# Editing a minibinder against a bacterial FMN reductase

The target is a bacterial NADPH-dependent FMN reductase. The site is built mostly from loops, with contributions from strands and a helix.

Target sequence: MLKIAIIIGSTRPGRRGEAIARWVHEIAQKRNDAVYELVDIAAFNLPLYDEPNPPVLSRYTKPHTLAWSEAIKSFDGFVFVTPEYNHAIPGALKNAIDYLFNEWKDKAAGIVSYGGGTGGARAAENLRLILGELHVADVRAQVTLSVFTDFENYSILKPAPHQEAAVNTLFDQVIAWSGALKVLR

The starting minibinder, 70 residues long: MKREELLSEEEVIRRLRELISGLSPEERRKVLGAMETLYKEDPEAANSMLDAIAEFGAGNIHPIIAYFMV

Predicted complex (target, then binder):
Amino acid sequence: MLKIAIIIGSTRPGRRGEAIARWVHEIAQKRNDAVYELVDIAAFNLPLYDEPNPPVLSRYTKPHTLAWSEAIKSFDGFVFVTPEYNHAIPGALKNAIDYLFNEWKDKAAGIVSYGGGTGGARAAENLRLILGELHVADVRAQVTLSVFTDFENYSILKPAPHQEAAVNTLFDQVIAWSGALKVLR
Amino acid sequence: MKREELLSEEEVIRRLRELISGLSPEERRKVLGAMETLYKEDPEAANSMLDAIAEFGAGNIHPIIAYFMV
Repeated sequence: MLKIAIIIGSTRPGRRGEAIARWVHEIAQKRNDAVYELVDIAAFNLPLYDEPNPPVLSRYTKPHTLAWSEAIKSFDGFVFVTPEYNHAIPGALKNAIDYLFNEWKDKAAGIVSYGGGTGGARAAENLRLILGELHVADVRAQVTLSVFTDFENYSILKPAPHQEAAVNTLFDQVIAWSGALKVLR
Repeated sequence: MKREELLSEEEVIRRLRELISGLSPEERRKVLGAMETLYKEDPEAANSMLDAIAEFGAGNIHPIIAYFMV
């Protein structure tokens, strides 16, 4: 059975990404097609990138890198839950991604972005460029959530009715592509 | 200007009502609700959001909300 990580892609106190990732995970738990697990980048306490060897060699020296590598390596595909910070993904998420290479490779990913009026769409496009370098197949479906329309009183997650269907469409594509790509591993 | 002491929720809400009095009733309700949520989560962040609204004005309410909630 495929194993999919739902990655909480921010670390700040009060991040709405935690509630969003839990909501995505609740939808995933109603499915019978994979094992879905929340992965919080904050829990790994990654300093700014500090490995002396290039990640493509998989010759890691730090305990925090080894723990992060073992976690990511275990998944067949990913769903990134990310805010838009300054038109891009957060520095913390970019840093976590930069630590590894082979653990990402030949796997599929979907993006759940959030932000102001554009729902984090610019951050999603930024992430697609990054994933392309890592040999990750980003699926066409995506979910964009706006603080102004998917949150009650701009603060409490209450997704618009169509968003659950959008999350399931995203998972359908991630599962299909993760299964196909697993042949290469 | 940074505050020496945090305002109570009651005082934050009282001051916020004055600052946003020019917004529509629907917008005022949403902004007040956002502040109540933020205060319960982090009173210091709530005080900072009040200060931002006072400094930059209620005309900038959506960017300010995004900065604190996203």

On the target, keep an eye on Arg12 and Arg16, the strand residues Pro83, Tyr114 and Gly115, and the loop residues Val147, Phe148 and Asn153 to Ile156.

The binder meets these with helices 2 and 4. From helix 2, Glu27, Arg29, Lys30 and Thr37 engage the target's Asn153–Ser155 stretch, and Glu41 forms a salt bridge with target Arg16. From helix 4, His62 and Ile65 contact target Phe148 and Tyr154, while Phe68 and Met69 make backbone hydrogen bonds to target Arg12. The binder's terminal Val70 rests against target Pro83, Tyr114, Gly115 and Val147.

All structures and binding outcomes here are predicted, not measured.

## Step 1: Arg29Leu/Ala34Gln

Arg29Leu/Ala34Gln gives a much worse predicted binder. Beforehand, binder Arg29 hydrogen-bonds to target Asn153, and its helix 2 neighbour Ala34 just grazes target Asn153, Tyr154 and Ser155. Afterwards the binder cannot be placed with confidence, so we have no new contacts to read. Leucine cannot make arginine's hydrogen bond, and glutamine may be too long to sit so near the loop. Either could be responsible, and we keep the starting design.

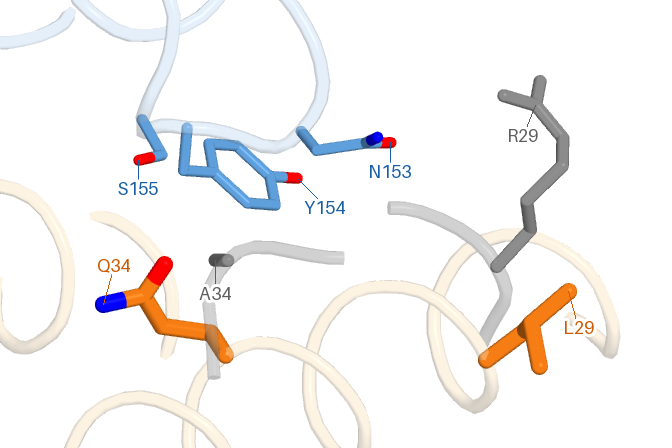
Binder edits Arg29Leu/Ala34Gln beside target Asn153, Tyr154 and Ser155, with old side chains in gray, new ones in orange and target residues in blue. The close-ups each come from a single predicted structure, whose polar contacts are dashed; the discussion ignores those that don't recur across predictions.

## Step 2: Ile65Tyr

For Ile65Tyr, the model expects binding to fall sharply. On binder helix 4, Ile65 lies against target Phe148 and Tyr154, a natural setting for a branched hydrocarbon. With tyrosine there is no reliable model of the complex. My reading is that a longer, rigid side chain with a polar tip fits poorly against those aromatic residues. Ile65 stays.

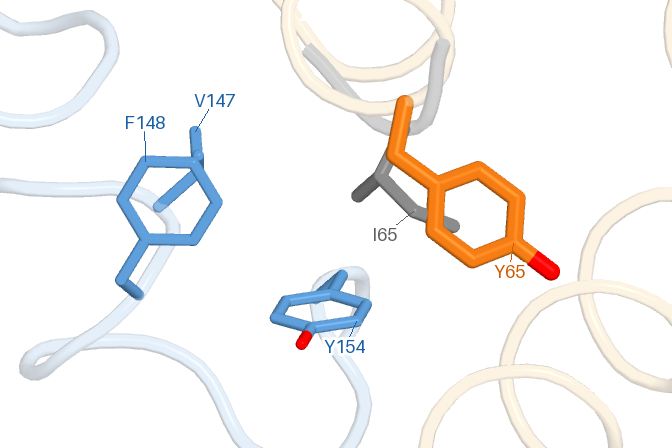
Binder edit Ile65Tyr with target Val147, Phe148 and Tyr154.

## Step 3: His62Arg

Variant His62Arg is predicted to be affinity-enhancing. The histidine, on helix 4, leans on target Phe148 and hydrogen-bonds to target Tyr154. Arginine keeps the Phe148 contact and gives up the hydrogen bond, so the contacts alone do not explain the gain. Its long chain and flat, charged guanidinium may simply suit an aromatic ring better. This becomes the best design so far, and Arg62 is carried forward.

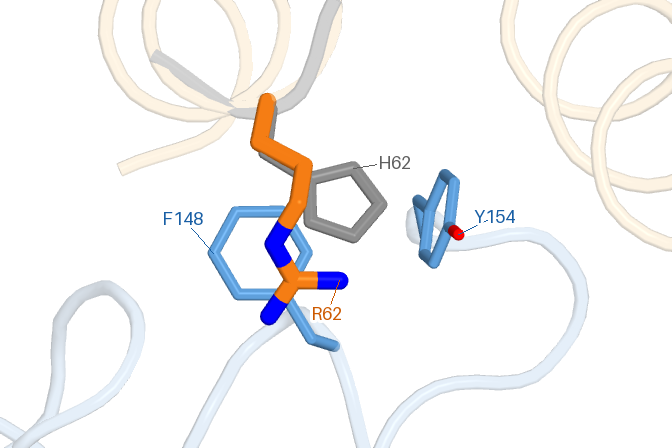
Binder edit His62Arg with target Phe148 and Tyr154.

## Step 4: Gly33Leu

Gly33Leu makes a far worse binder in the prediction. The glycine, in helix 2, only brushes target Asn153 and Ser155, whereas leucine presses against Asn153. Other contacts appear too: binder Arg29 hydrogen-bonds to target Asn153, binder Ala34 meets target Tyr154, and binder Met69 makes a backbone hydrogen bond to target Arg16.

However, binder Phe68 loses its backbone hydrogen bond to target Arg12. I suspect the added bulk shifts how the whole binder sits, and the new contacts do not compensate. We keep Gly33.

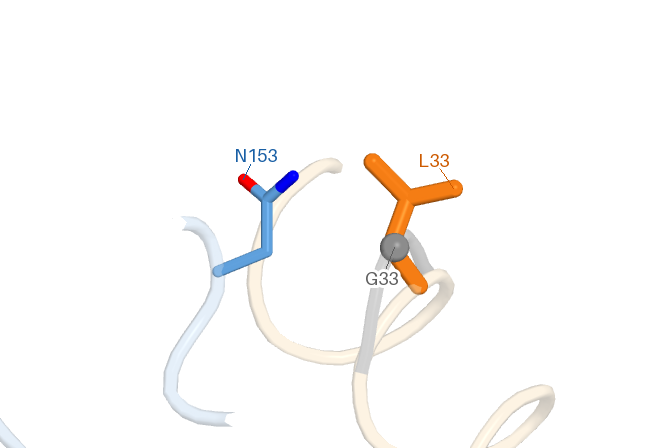
Binder edit Gly33Leu next to target Asn153.

## Step 5: Ala34Ser/Ala66Val

With Ala34Ser/Ala66Val, binding is expected to drop steeply. Binder Ser34 skims the target's Asn153–Ser155 stretch much as alanine does. On helix 4, Ala66 hardly reaches target Phe148, while valine sits against both that residue and target Gly116.

The end of the binder rearranges: Val70 gains target Tyr85 but loses target Val147, and Met69 loses its backbone hydrogen bond to target Arg12. Valine may be nudging helix 4 out of position, although serine, a poorer helix former than alanine, could also contribute. Neither edit is kept.

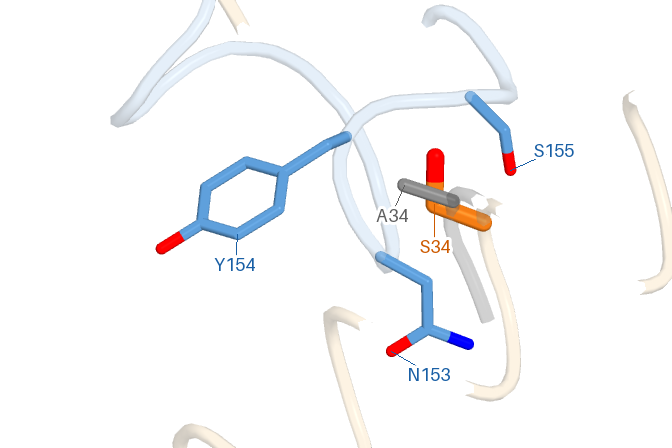
Binder edit Ala34Ser with target Asn153, Tyr154 and Ser155.

## Step 6: Arg62Tyr/Val70His

Variant Arg62Tyr/Val70His is modelled as strongly affinity-lowering. It alters both binder Arg62, against target Phe148, and binder Val70, against target Pro83, Tyr114, Gly115 and Val147, and no trustworthy arrangement emerges. Histidine is larger and more polar than valine, plausibly a poor match for that largely nonpolar patch, but tyrosine also removes the charge at position 62. We cannot separate the effects, and both edits are dropped.

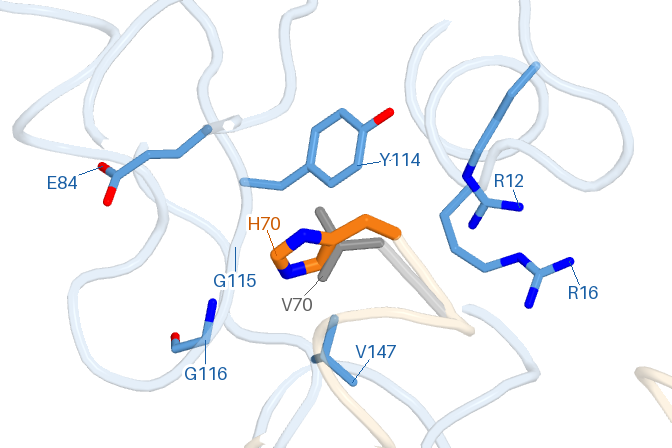
Binder edit Val70His among target Arg12, Arg16, Glu84, Tyr114, Gly115, Gly116 and Val147.

## Step 7: Val31Ala/Arg62Glu

Val31Ala/Arg62Glu yields a much poorer predicted binder. In helix 2, Val31 has a glancing contact with target Tyr154, which alanine does not sustain. Binder Glu62 stays on target Phe148 and adds packing and a hydrogen bond with Tyr154. Elsewhere, binder Arg29 bonds to target Asn153 and binder Ala66 reaches target Phe148, but binder Ile65 leaves that phenylalanine and binder Glu27 stops packing against target Tyr154.

As with histidine, a hydrogen bond from position 62 does not mark the favored design. The cost could come from reversing the charge, or from losing support that Val31 gives the binder's fold. The His62Arg design remains the best so far.

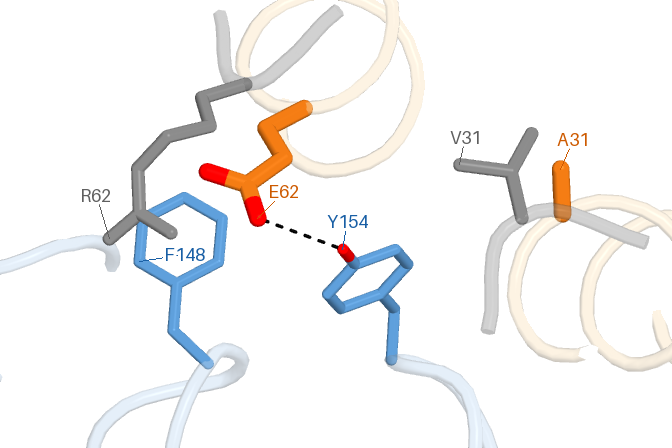
Binder edits Val31Ala/Arg62Glu with target Phe148 and Tyr154.

## Step 8: Val70Phe

For Val70Phe, the model expects binding to fall. At the binder's tip, phenylalanine retains valine's contacts with target Gly115 and Val147, adds Gly116, and makes a backbone hydrogen bond to Tyr114. Binder Met69 also gains packing and a backbone-to-backbone hydrogen bond with target Arg16. What disappears is the packing against target Pro83 and Tyr114, which suggests that the ring cannot settle where the compact valine does. Val70 stays.

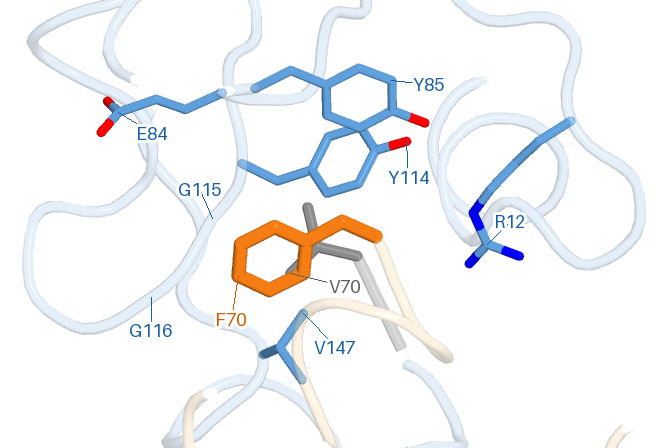
Binder edit Val70Phe among target Arg12, Glu84, Tyr85, Tyr114, Gly115, Gly116 and Val147.

## Step 9: Glu18Arg/Met69Phe

Variant Glu18Arg/Met69Phe is computed to be affinity-enhancing. Binder position 18, in helix 1, has no persistent target contact as either residue. On helix 4, Met69 lies against target Ser155 and makes a backbone hydrogen bond to target Arg12. Phenylalanine keeps the Ser155 contact, loses that bond and comes to rest on target Arg16.

An aromatic ring beside arginine can make a cation–π interaction, which is a tempting explanation. Still, the edits arrive together, and the charge reversal at position 18 could act on the fold or at a distance. Both join Arg62 in the best design so far.

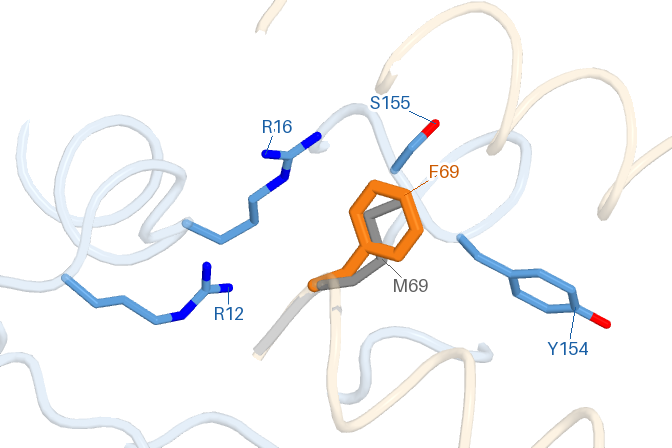
Binder edit Met69Phe with target Arg12, Arg16, Tyr154 and Ser155.

## Step 10: Gly33His/Phe69Trp

Gly33His/Phe69Trp is a far worse binder, by prediction. Binder Gly33 sits at the edge of contact with target Asn153 and Ser155, and binder Phe69 lies against target Arg16 and Ser155. Enlarging both leaves the binder without a convincing placement. Crowding at position 33 would agree with the leucine result, but tryptophan may also be too big at 69. Neither is carried forward.

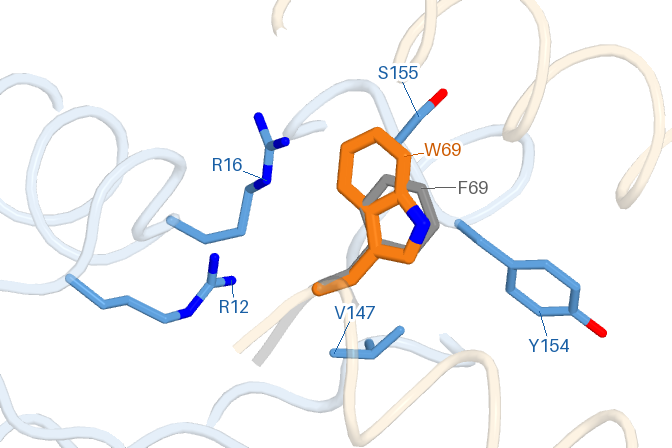
Binder edit Phe69Trp with target Arg12, Arg16, Val147, Tyr154 and Ser155.

## Step 11: Arg62Lys/Phe69Leu

For Arg62Lys/Phe69Leu, predicted binding falls a long way. Binder Lys62 still contacts target Phe148. Binder Leu69 trades target Arg16 and Ser155 for Tyr154 and a backbone hydrogen bond to Arg12, while binder Thr37 loses its hydrogen bond to target Ser155.

These edits look conservative, preserving charge at one position and hydrophobicity at the other. Each removes a flat group, though, so shape may matter at either or both. We keep Arg62 and Phe69.

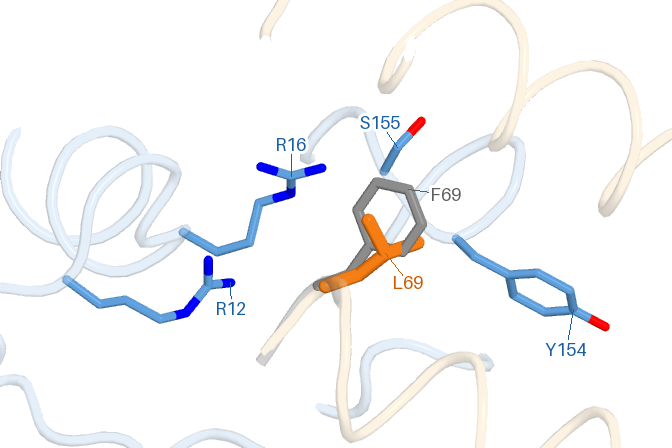
Binder edit Phe69Leu with target Arg12, Arg16, Tyr154 and Ser155.

## Step 12: Thr37Asp

Variant Thr37Asp is predicted to lower affinity greatly. On helix 2, Thr37 both hydrogen-bonds to target Ser155 and nestles against it. With aspartate, the binder's position becomes uncertain. Aspartate lacks threonine's methyl and hydroxyl groups, and probably brings a charge to a spot where shedding water is costly. The edit is discarded.

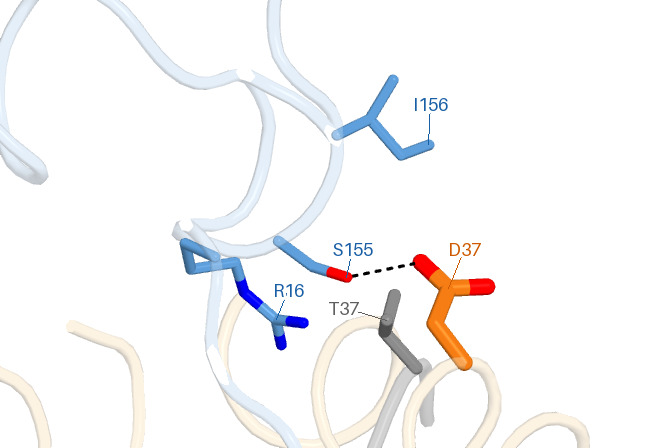
Binder edit Thr37Asp with target Arg16, Ser155 and Ile156.

## Step 13: Thr37Ile

Thr37Ile gives a worse predicted binder. Isoleucine is branched like threonine, keeps the packing against target Ser155 and extends to target Ile156, but its side chain cannot hydrogen-bond. The loss is milder than with aspartate, from which I infer that threonine's shape and its hydroxyl both contribute. Thr37 stays.

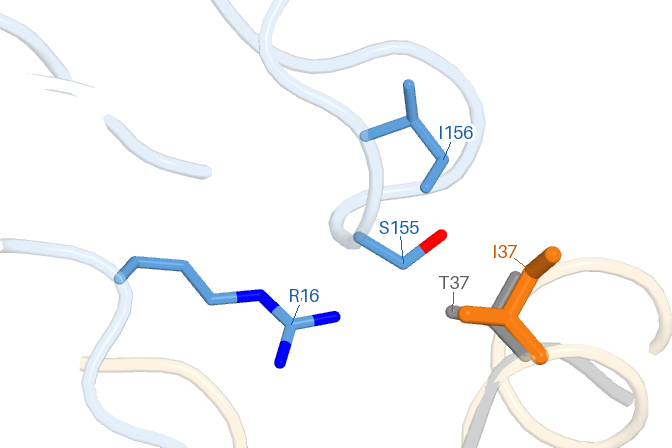
Binder edit Thr37Ile with target Arg16, Ser155 and Ile156.

## Step 14: Phe68Leu/Phe69Ile

With Phe68Leu/Phe69Ile, the model expects much weaker binding. Before the edits, binder Phe68 makes a backbone hydrogen bond to target Arg12, and binder Phe69 contacts target Arg16 and Ser155. After them, there is no dependable complex to inspect. A backbone bond needs no particular side chain, but the ring at 68 may help position the end of helix 4. Losing the ring at 69 could equally explain the result. Both phenylalanines are retained.

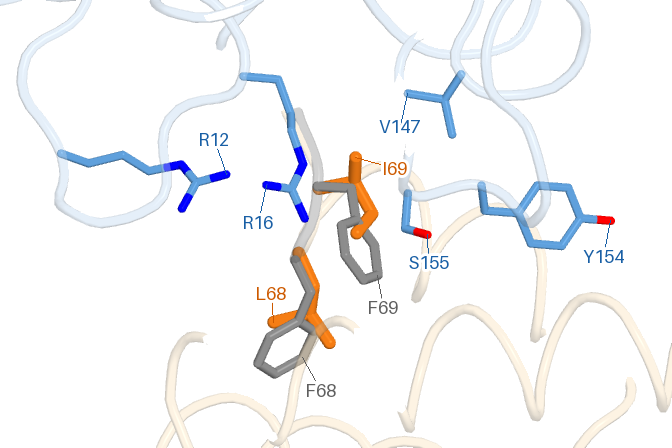
Binder edits Phe68Leu/Phe69Ile with target Arg12, Arg16, Val147, Tyr154 and Ser155.

## Step 15: Phe69Tyr

Variant Phe69Tyr is modelled as affinity-lowering. Tyrosine preserves phenylalanine's contacts with target Arg16 and Ser155 and even restores the backbone hydrogen bond to target Arg12. The contacts therefore do not explain the loss, though partly burying the added hydroxyl might carry a cost. We keep Phe69.

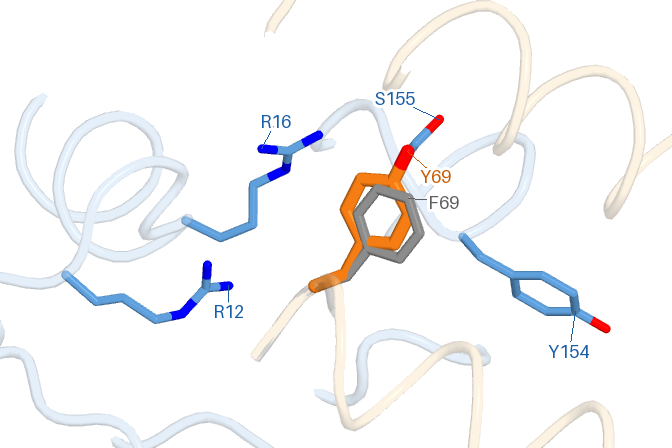
Binder edit Phe69Tyr with target Arg12, Arg16, Tyr154 and Ser155.

## The design with Glu18Arg/His62Arg/Met69Phe

The best design overall carries Glu18Arg/His62Arg/Met69Phe. It is predicted to bind far better than the starting design, and its interface is modelled with confidence.

Final sequence: MKREELLSEEEVIRRLRRLISGLSPEERRKVLGAMETLYKEDPEAANSMLDAIAEFGAGNIRPIIAYFFV

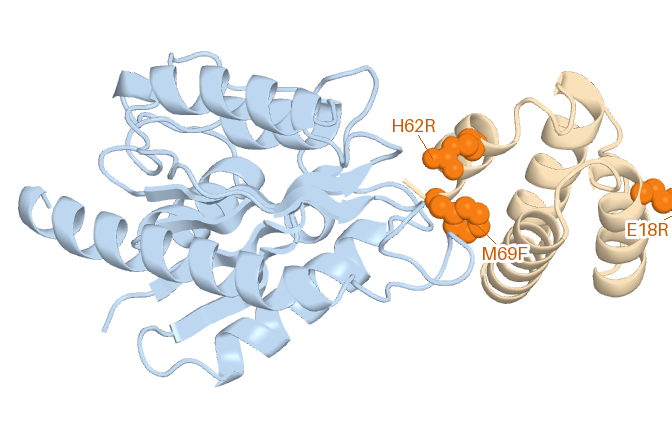
The whole final complex, with the target in pale blue, the binder in pale orange and the side chains changed by Glu18Arg/His62Arg/Met69Phe as orange spheres.

## What this target wants from a binder

On binder helix 4, the predictions favor arginine at 62 against target Phe148, isoleucine at 65 against target Phe148 and Tyr154, and phenylalanine at 69 against target Arg16 and Ser155. Phenylalanine is preferred to tyrosine directly, though its advantage over methionine is seen only alongside Glu18Arg. The favored design also keeps binder Phe68's backbone hydrogen bond to target Arg12, and a compact valine at 70 against target Pro83, Tyr114, Gly115 and Val147.

On binder helix 2, they favor threonine at 37, which offers target Ser155 both packing and a hydrogen bond, and glycine at 33. Binder Lys30, against target Asn153 and Tyr154, and binder Glu41, paired with target Arg16, complete the interface, but neither is tested by an edit.

The predictions argue against extra bulk at binder positions 33, 65 and 70, and against an acidic or purely hydrophobic residue at 37. Paired edits suggest, less firmly, leaving Ala34 and Ala66 small and keeping the rings at 68 and 69. Several variants gain contacts yet lose predicted affinity, so judge a new contact together with whatever it displaces.